# Interface mutations in a minibinder against a PepSY domain-containing protein

The target was a PepSY domain-containing protein from Rhizobiaceae.

Target sequence: MKRLVAIAIASWAVGTAAVASERCNVPIADWQPRKVLQAKLESVGWKVRSIRSEDGCYEAFAINAEGEKVAAFFNPKSLEILDTKIEH

Starting binder sequence: SLDELEDEADRILEEYPELEDLVVDTVKTLAKFARQPDAKKGLEQAEAYVEPITREIADALKEIVPSPKEQEELTNVFKSFFQEFIKELMANR

The predicted pose of the binder on its target:
């Protein structure tokens, strides 16, 4: 089994209770590129480590302008911040 | 074949590790779409994801690969890989 396929299958198998609910209900065609979100966050002093898709939203893992390590959710069309969690 | 495309994609990721997070997130996202209870919706979402993510990969390659011809060739490997992966995911539901 190849690495990329194995990663996809393993991530699905671990979270077997697939819930169809989506926090962001945005058609895929309306999503802005991750690069745009990263640039927006960096322009206000964030240091973005990565951006992934989760629950139909973008989730950014970053150091915010205050120096806190955060995981934050964003609407993938409007790029407005929806929620922030301080990581410890 | 899917195996050959996956091997080629992995070779590209070894040479350009900057793409790793984007590609890994993509395969996880495609698998999530493919496993949703509504198979028709899942296929539509997965297929719709290919064009935007291919464009993001192409944009990333512009910053690290100087040849536009090579950029296009590498992008097409990932695009083909994702398309075949979706077919395999849907076939194994």
């Amino acid at each position: 089994m190849k690495r990329l396929v194995a990663i996809a299958i393993a991530s699905w198998a671990v979270g077997t209770a697939a819930v169809a609910s989506e926090r962001c209900n945005v058609p895929i065609a309306d999503w802005q590129p991750r690069k745009v979100l990263q640039a927006k966050l960096e322009s206000v002093g964030w240091k973005v480590r990565s951006i992934r898709s989760e629950d139909g939203c973008y989730e950014a893992f970053a150091i915010n302008a205050e120096g806190e390590k955060v995981a934050a959710f964003f609407n993938p069309k409007s790029l407005e911040i929806l929620d922030t969690k301080i990581e410890h | 074949s899917l195996d050959e495309l996956e091997d080629e994609a992995d070779r590209i990721l070894e040479e350009y590790p900057e793409l790793e997070d984007l590609v890994v997130d993509t395969v996880k996202t495609l698998a999530k779409f493919a496993r949703q209870p509504d198979a028709k919706k899942g296929l539509e979402q997965a297929e719709a994801y290919v064009e935007p993510i291919t464009r993001e990969i192409a944009d990333a390659l512009k910053e690290i690969v100087p040849s536009p011809k090579e950029q296009e060739e590498l992008t097409n490997v990932f695009k083909s890989f994702f398309q075949e992966f979706i077919k395999e995911l849907m076939a194994n539901r």

All structures and binding effects described here are model predictions, and experiments might show otherwise.

1. K32Y/E56Y replaced binder Lys32, which formed a salt bridge with target Glu54, and binder Glu56, which touched target Pro33 and held Arg34 by both side chain and backbone. The variant was predicted to bind far more weakly than the starting design. It could not be placed reliably on the target; lost charge pairing was a plausible cause, but neither mutation could be singled out.

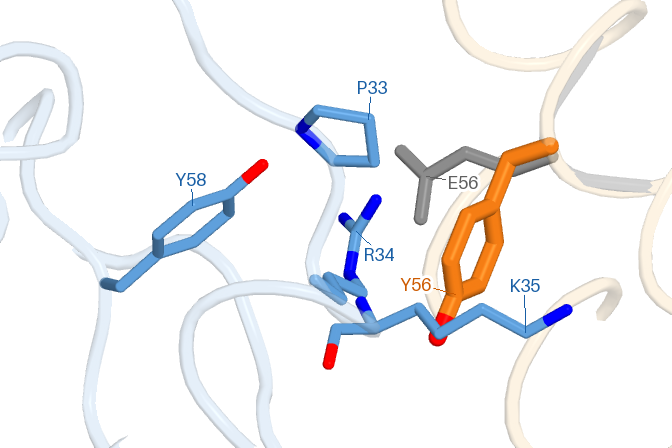
E56Y laid onto the earlier pose, with the old side chain gray, the new one orange and target Pro33, Arg34, Lys35 and Tyr58 blue. Dashes in these pictures mark polar contacts in a single prediction; only those that persist from model to model count as bonds in the text.

2. F85L shortened binder Phe85, which rested against target Val5 and Ala8. Predicted binding was essentially unchanged, and the starting design stayed. Leu85 reached only Ala8, but binder Leu2 now met Val5, perhaps compensating.

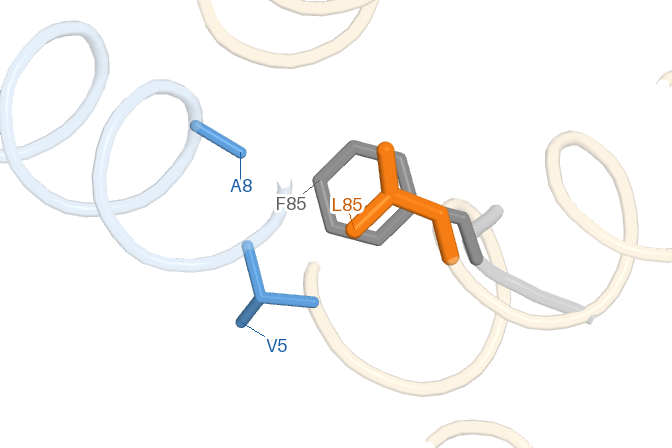
F85L beside target Val5 and Ala8.

3. R11N altered binder Arg11, which had no lasting contact with the target. The calculation showed no real preference, and the mutation was dropped. Asn11 also stayed clear of the target, probably explaining the indifference.

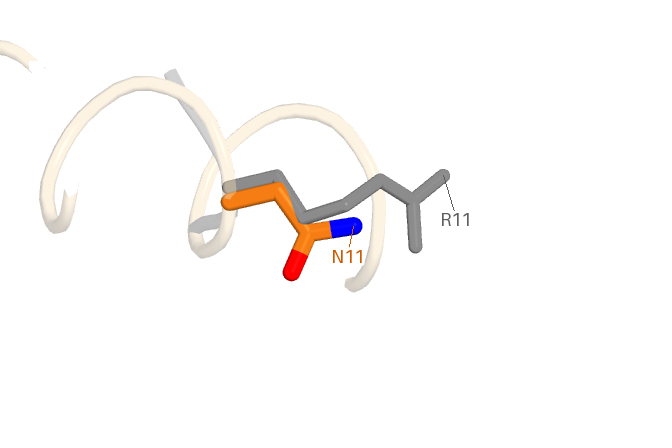
R11N, with no target residue near enough to draw.

4. R35K exchanged binder Arg35, which lay against target Trp12, for another positive residue. The variant came out level in the prediction and was not kept. Lys35 preserved that contact and hydrogen-bonded to the Trp12 backbone, suggesting that either side chain could serve.

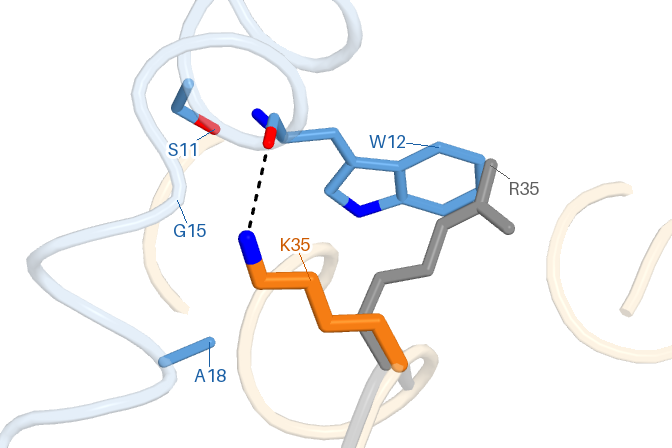
R35K near target Trp12 and Gly15.

5. K28R/I53V changed binder Lys28, which touched target Ile7, and binder Ile53, which grazed target Arg34. The pair was expected to help and gave the best design so far. Val53 made no steady contact, whereas Arg28 formed a salt bridge with target Glu54 and a hydrogen bond to the Ser53 backbone. These may have outweighed repulsion from nearby target Arg52, although the mutations were not tested separately.

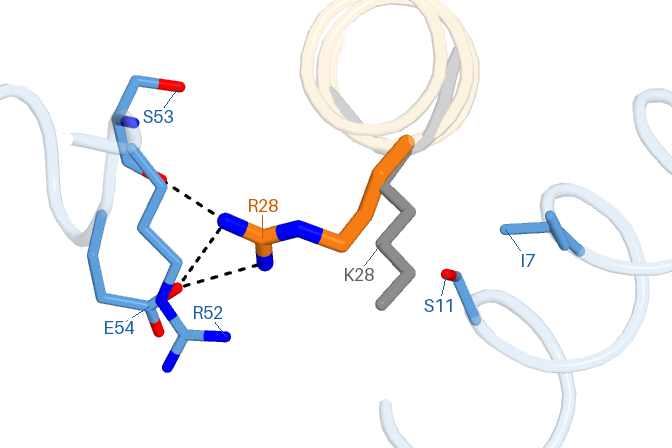
K28R with target Ile7, Arg52, Ser53 and Glu54.

6. D10E/F85L lengthened binder Asp10, which paired with target Arg3 and touched Leu4, and shortened Phe85 beside target Val5 and Ala8. Predicted to bind more tightly, this became the best design so far. Glu10 kept the salt bridge, reached target Met1 and Lys2, and hydrogen-bonded to the Arg3 and Leu4 backbone, while Leu85 touched Ala8. An acid suits the exposed amides at a helix start, but the gain could be assigned only to the pair.

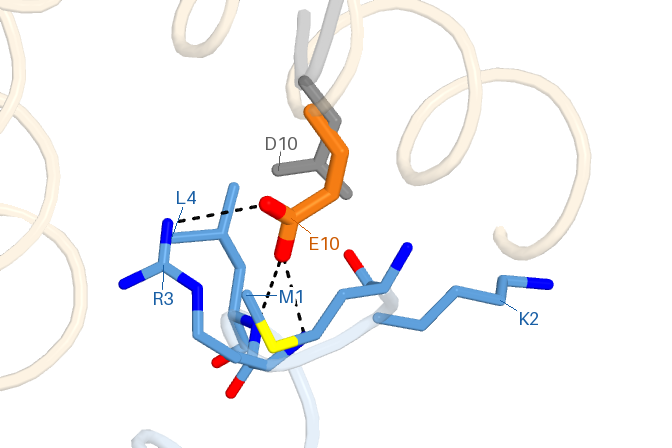
D10E beside target Met1, Lys2, Arg3 and Leu4.

7. R28L replaced binder Arg28, which engaged target Arg52, Ser53 and Glu54. It was disfavored by the calculation, so arginine remained. Leu28 lay against target Ile7 instead, and binder Thr29 lost its hydrogen bond to Ser53. A nonpolar contact apparently could not replace this polar network.

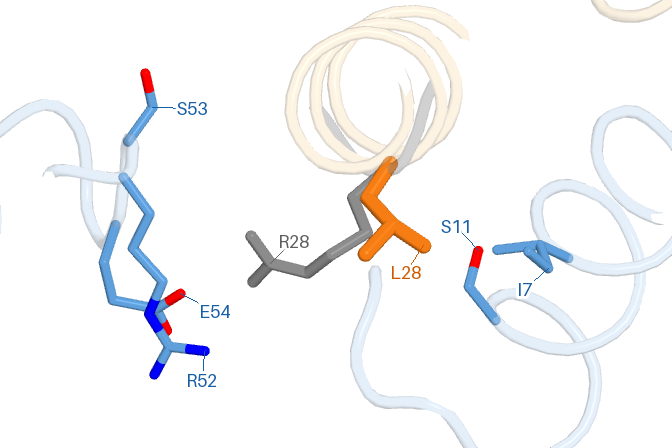
R28L with target Ile7, Arg52, Ser53 and Glu54.

8. Y49W enlarged binder Tyr49, which touched target Ile28 and Trp31 and hydrogen-bonded to Arg34. The variant came out ahead in the prediction and was carried forward. Trp49 gave up that bond but covered Ile28, Trp31 and Ser53, while binder Gln45 also met Ile28. The broader ring probably buried this largely nonpolar patch more fully.

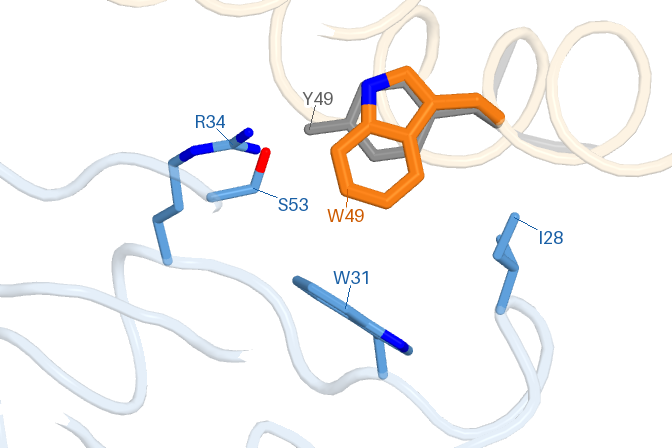
Y49W among target Ile28, Trp31, Arg34 and Ser53.

9. R35K/W49Y changed binder Arg35, now bonded to the backbone of target Trp12 and Gly15, and binder Trp49, which covered target Ile28, Trp31 and Ser53. The combination was expected to hurt and was set aside. Lys35 still touched Trp12 and Gly15, while Tyr49 traded Ser53 for Arg34. Variants 4 and 8 pointed to the smaller ring as the likelier cause.

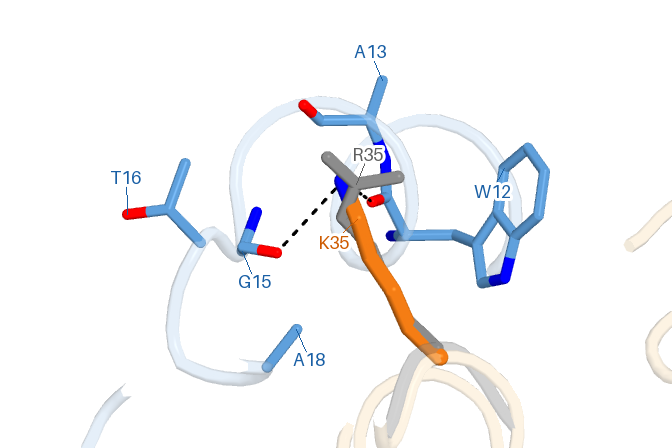
R35K near target Trp12, Gly15 and Thr16.

10. E56F substituted an aromatic ring for binder Glu56, the partner of target Pro33 and Arg34. Predicted binding was far weaker, and glutamate was retained. Phe56 touched only Pro33, and binder Leu22, Thr29 and Phe33 also lost contacts. The acid's salt bridge and backbone hydrogen bond to Arg34 probably anchored this region.

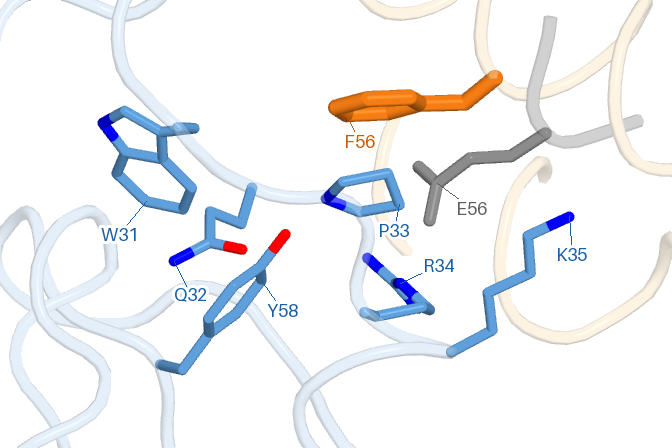
E56F beside target Pro33, Arg34 and Lys35.

11. A31M/W49Y enlarged binder Ala31, which sat against target Ala8 and Ser11, and replaced Trp49 over target Ile28, Trp31 and Ser53. The variant came out far behind in the prediction and was dropped. Met31 met target Ala8 and Trp12, Tyr49 contacted Ile28 and Arg34, and binder Glu10 lost its salt bridge to target Arg3. Added bulk beside the target helix, together with poorer coverage of Trp31, may have been responsible.

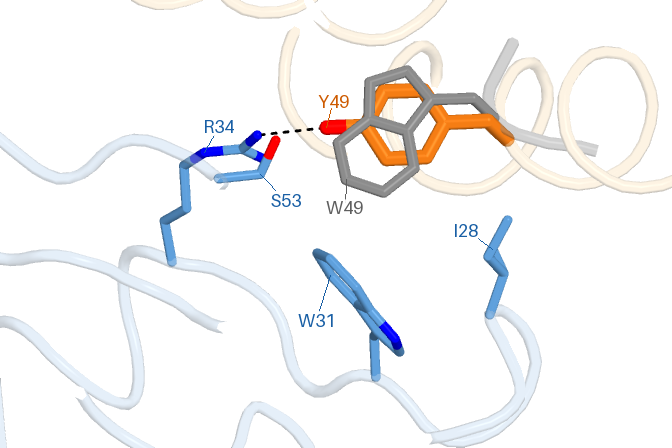
W49Y with target Ile28, Trp31, Arg34 and Ser53.

12. E6A truncated binder Glu6, which touched target Lys2 and Val5 and bonded to the Leu4 and Val5 backbone. Predicted binding hardly moved, and Glu6 stayed. Ala6 contacted only Lys2, but binder Glu10 still bonded to the Leu4 backbone, possibly making Glu6 dispensable.

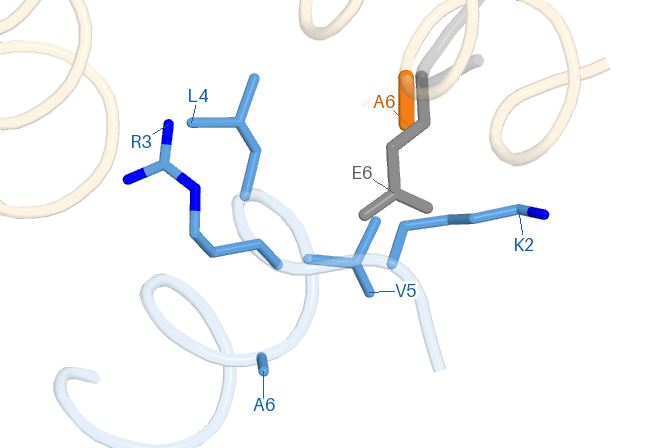
E6A near target Lys2, Leu4 and Val5.

13. D25L replaced binder Asp25, which formed a salt bridge with target Arg34, touched Arg52 and bonded to the Ser53 backbone. The calculation strongly disfavored it, so aspartate remained. The binder shifted, bringing Leu25 against target Glu22 and binder Asp21 near the like charge of target Glu54. An acid between the target's arginines probably helped fix the binder's position.

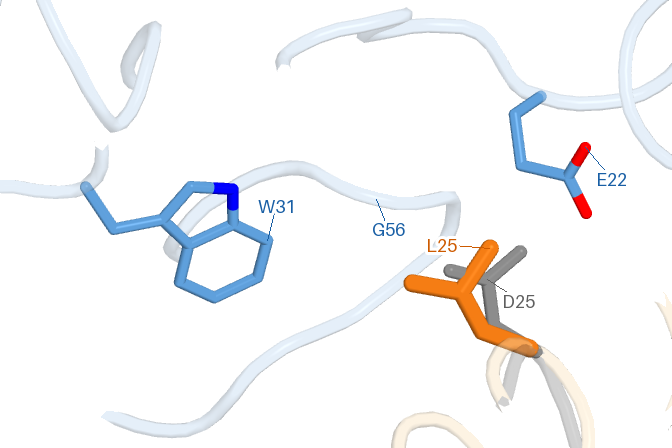
D25L, with the old binder laid onto the new pose, near target Glu22, Trp31 and Gly56.

14. E10D/R35V shortened binder Glu10, which engaged target Lys2, Arg3 and Leu4, and binder Arg35, which held target Trp12 and Gly15. The pair was expected neither to help nor to hurt and was not adopted. Asp10 kept the Arg3 salt bridge, and Val35 touched target Trp12, Gly15 and Thr16. Both positions lost their backbone hydrogen bonds, but binder Glu6 took over the bond to Arg3, suggesting overlapping roles for these acids.

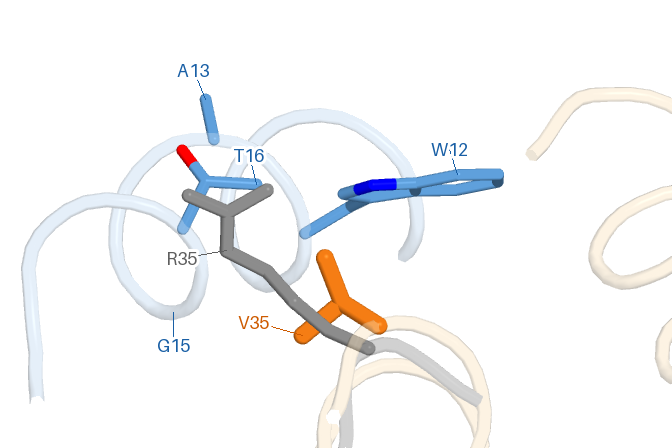
R35V beside target Trp12, Gly15 and Thr16.

15. K32Q neutralized binder Lys32, the salt-bridge partner of target Glu54. The variant was predicted to bind more weakly and was discarded. Gln32 only brushed Ser53 and Glu54, implying that polarity without positive charge was insufficient here.

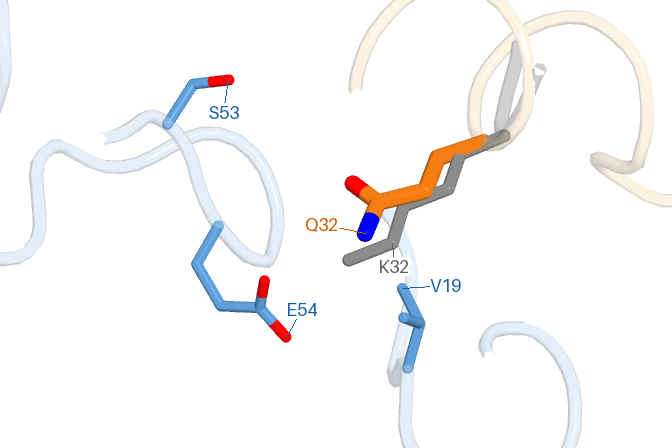
K32Q with target Val19, Ser53 and Glu54.

16. K41H altered binder Lys41, which made marginal contact with target Glu22. The prediction was about even, leaving the best design so far unchanged. His41 had no persistent partner, so there was probably little to gain or lose.

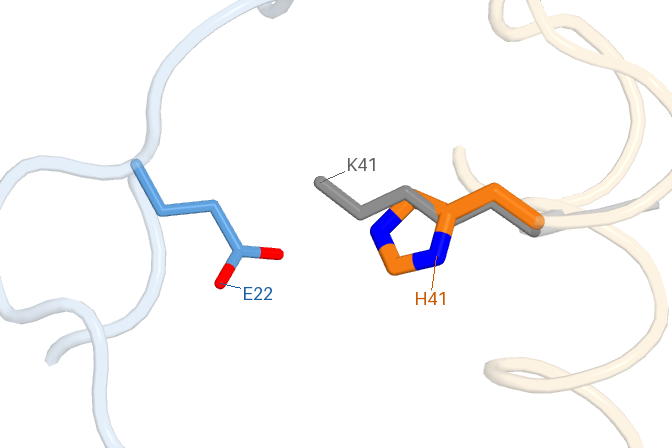
K41H near target Glu22.

17. P52L replaced binder Pro52, which scarcely reached target Ile28. This mutation was favored by the calculation and carried forward. Leu52 settled against target Trp31 and Pro33, plausibly extending the nonpolar surface beside binder Trp49. Removing a proline may also have steadied the binder's third helix.

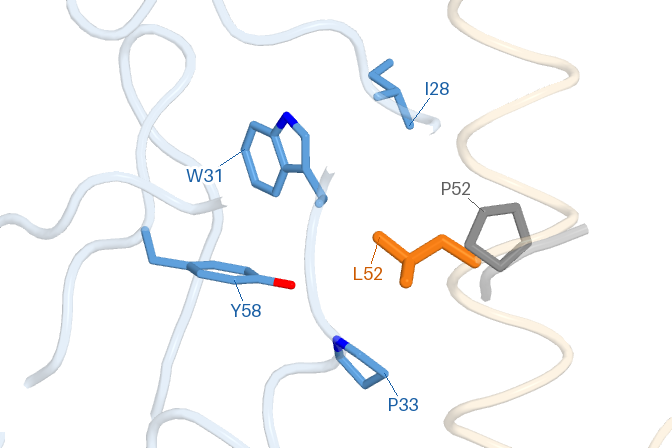
P52L among target Ile28, Trp31, Pro33 and Tyr58.

18. A31M/W49Y was applied again, now with Leu52 present; binder Ala31 touched target Ala8, Ser11 and Trp12, and binder Trp49 covered target Ile28, Trp31 and Ser53. The variant came out about level in the prediction and was not kept. Met31 contacted Ala8 and Ser11, while Tyr49 touched Ile28 and hydrogen-bonded to target Arg34 and Ser53. Leu52 may have reduced the need for tryptophan, though the contacts did not fully explain the contrast with variant 11.

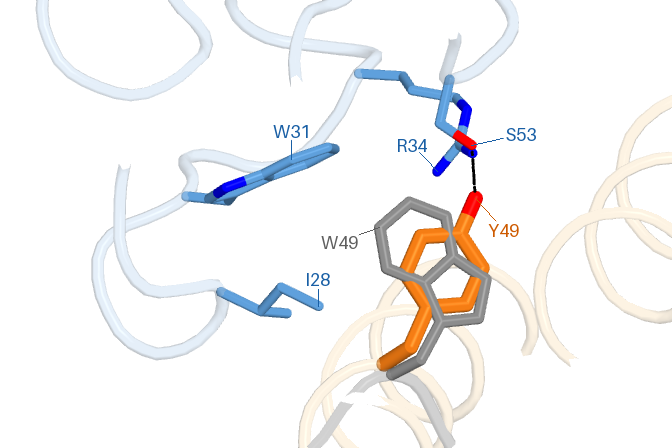
W49Y beside target Ile28, Trp31, Arg34 and Ser53.

The best design overall was variant 17, which carried D10E/K28R/Y49W/P52L/I53V/F85L and was predicted to bind far more tightly than the starting design, with a confidently modelled interface.

Final binder sequence: SLDELEDEAERILEEYPELEDLVVDTVRTLAKFARQPDAKKGLEQAEAWVELVTREIADALKEIVPSPKEQEELTNVFKSFFQELIKELMANR

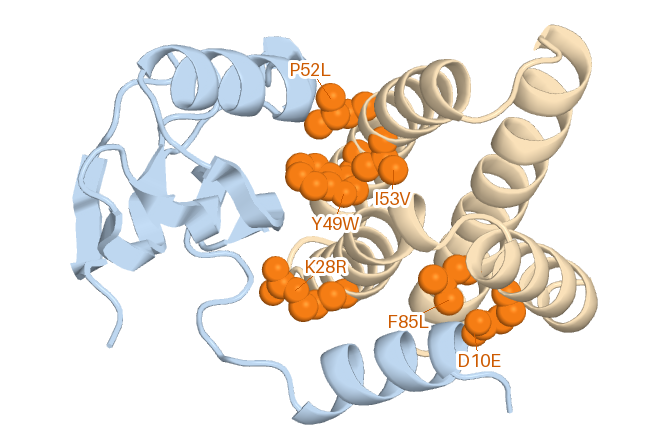
The final complex, with the target pale blue, the binder pale orange and side chains that differ from the start as orange spheres.

Taken together, the predictions favored a binder with complementary charges: Asp25 and Glu56 facing target Arg34, and Arg28 and Lys32 facing target Glu54. They also favored large nonpolar side chains, binder Trp49 and Leu52, over target Ile28, Trp31 and Pro33. Along the target's N-terminal helix, the preferred design placed acids, including Glu10, near target Lys2 and Arg3, while binder Val27, Ala31, Phe81 and Leu85 lined the nonpolar face.

Binder positions 6, 11, 35, 41 and 85 tolerated the substitutions tried. The calculations argued most strongly against hydrophobic replacements for the acids at 25 and 56, and also against removing the positive charge at 28 or 32. Methionine at 31 combined with tyrosine at 49 was tolerated only once Leu52 was present, and even then offered no predicted gain.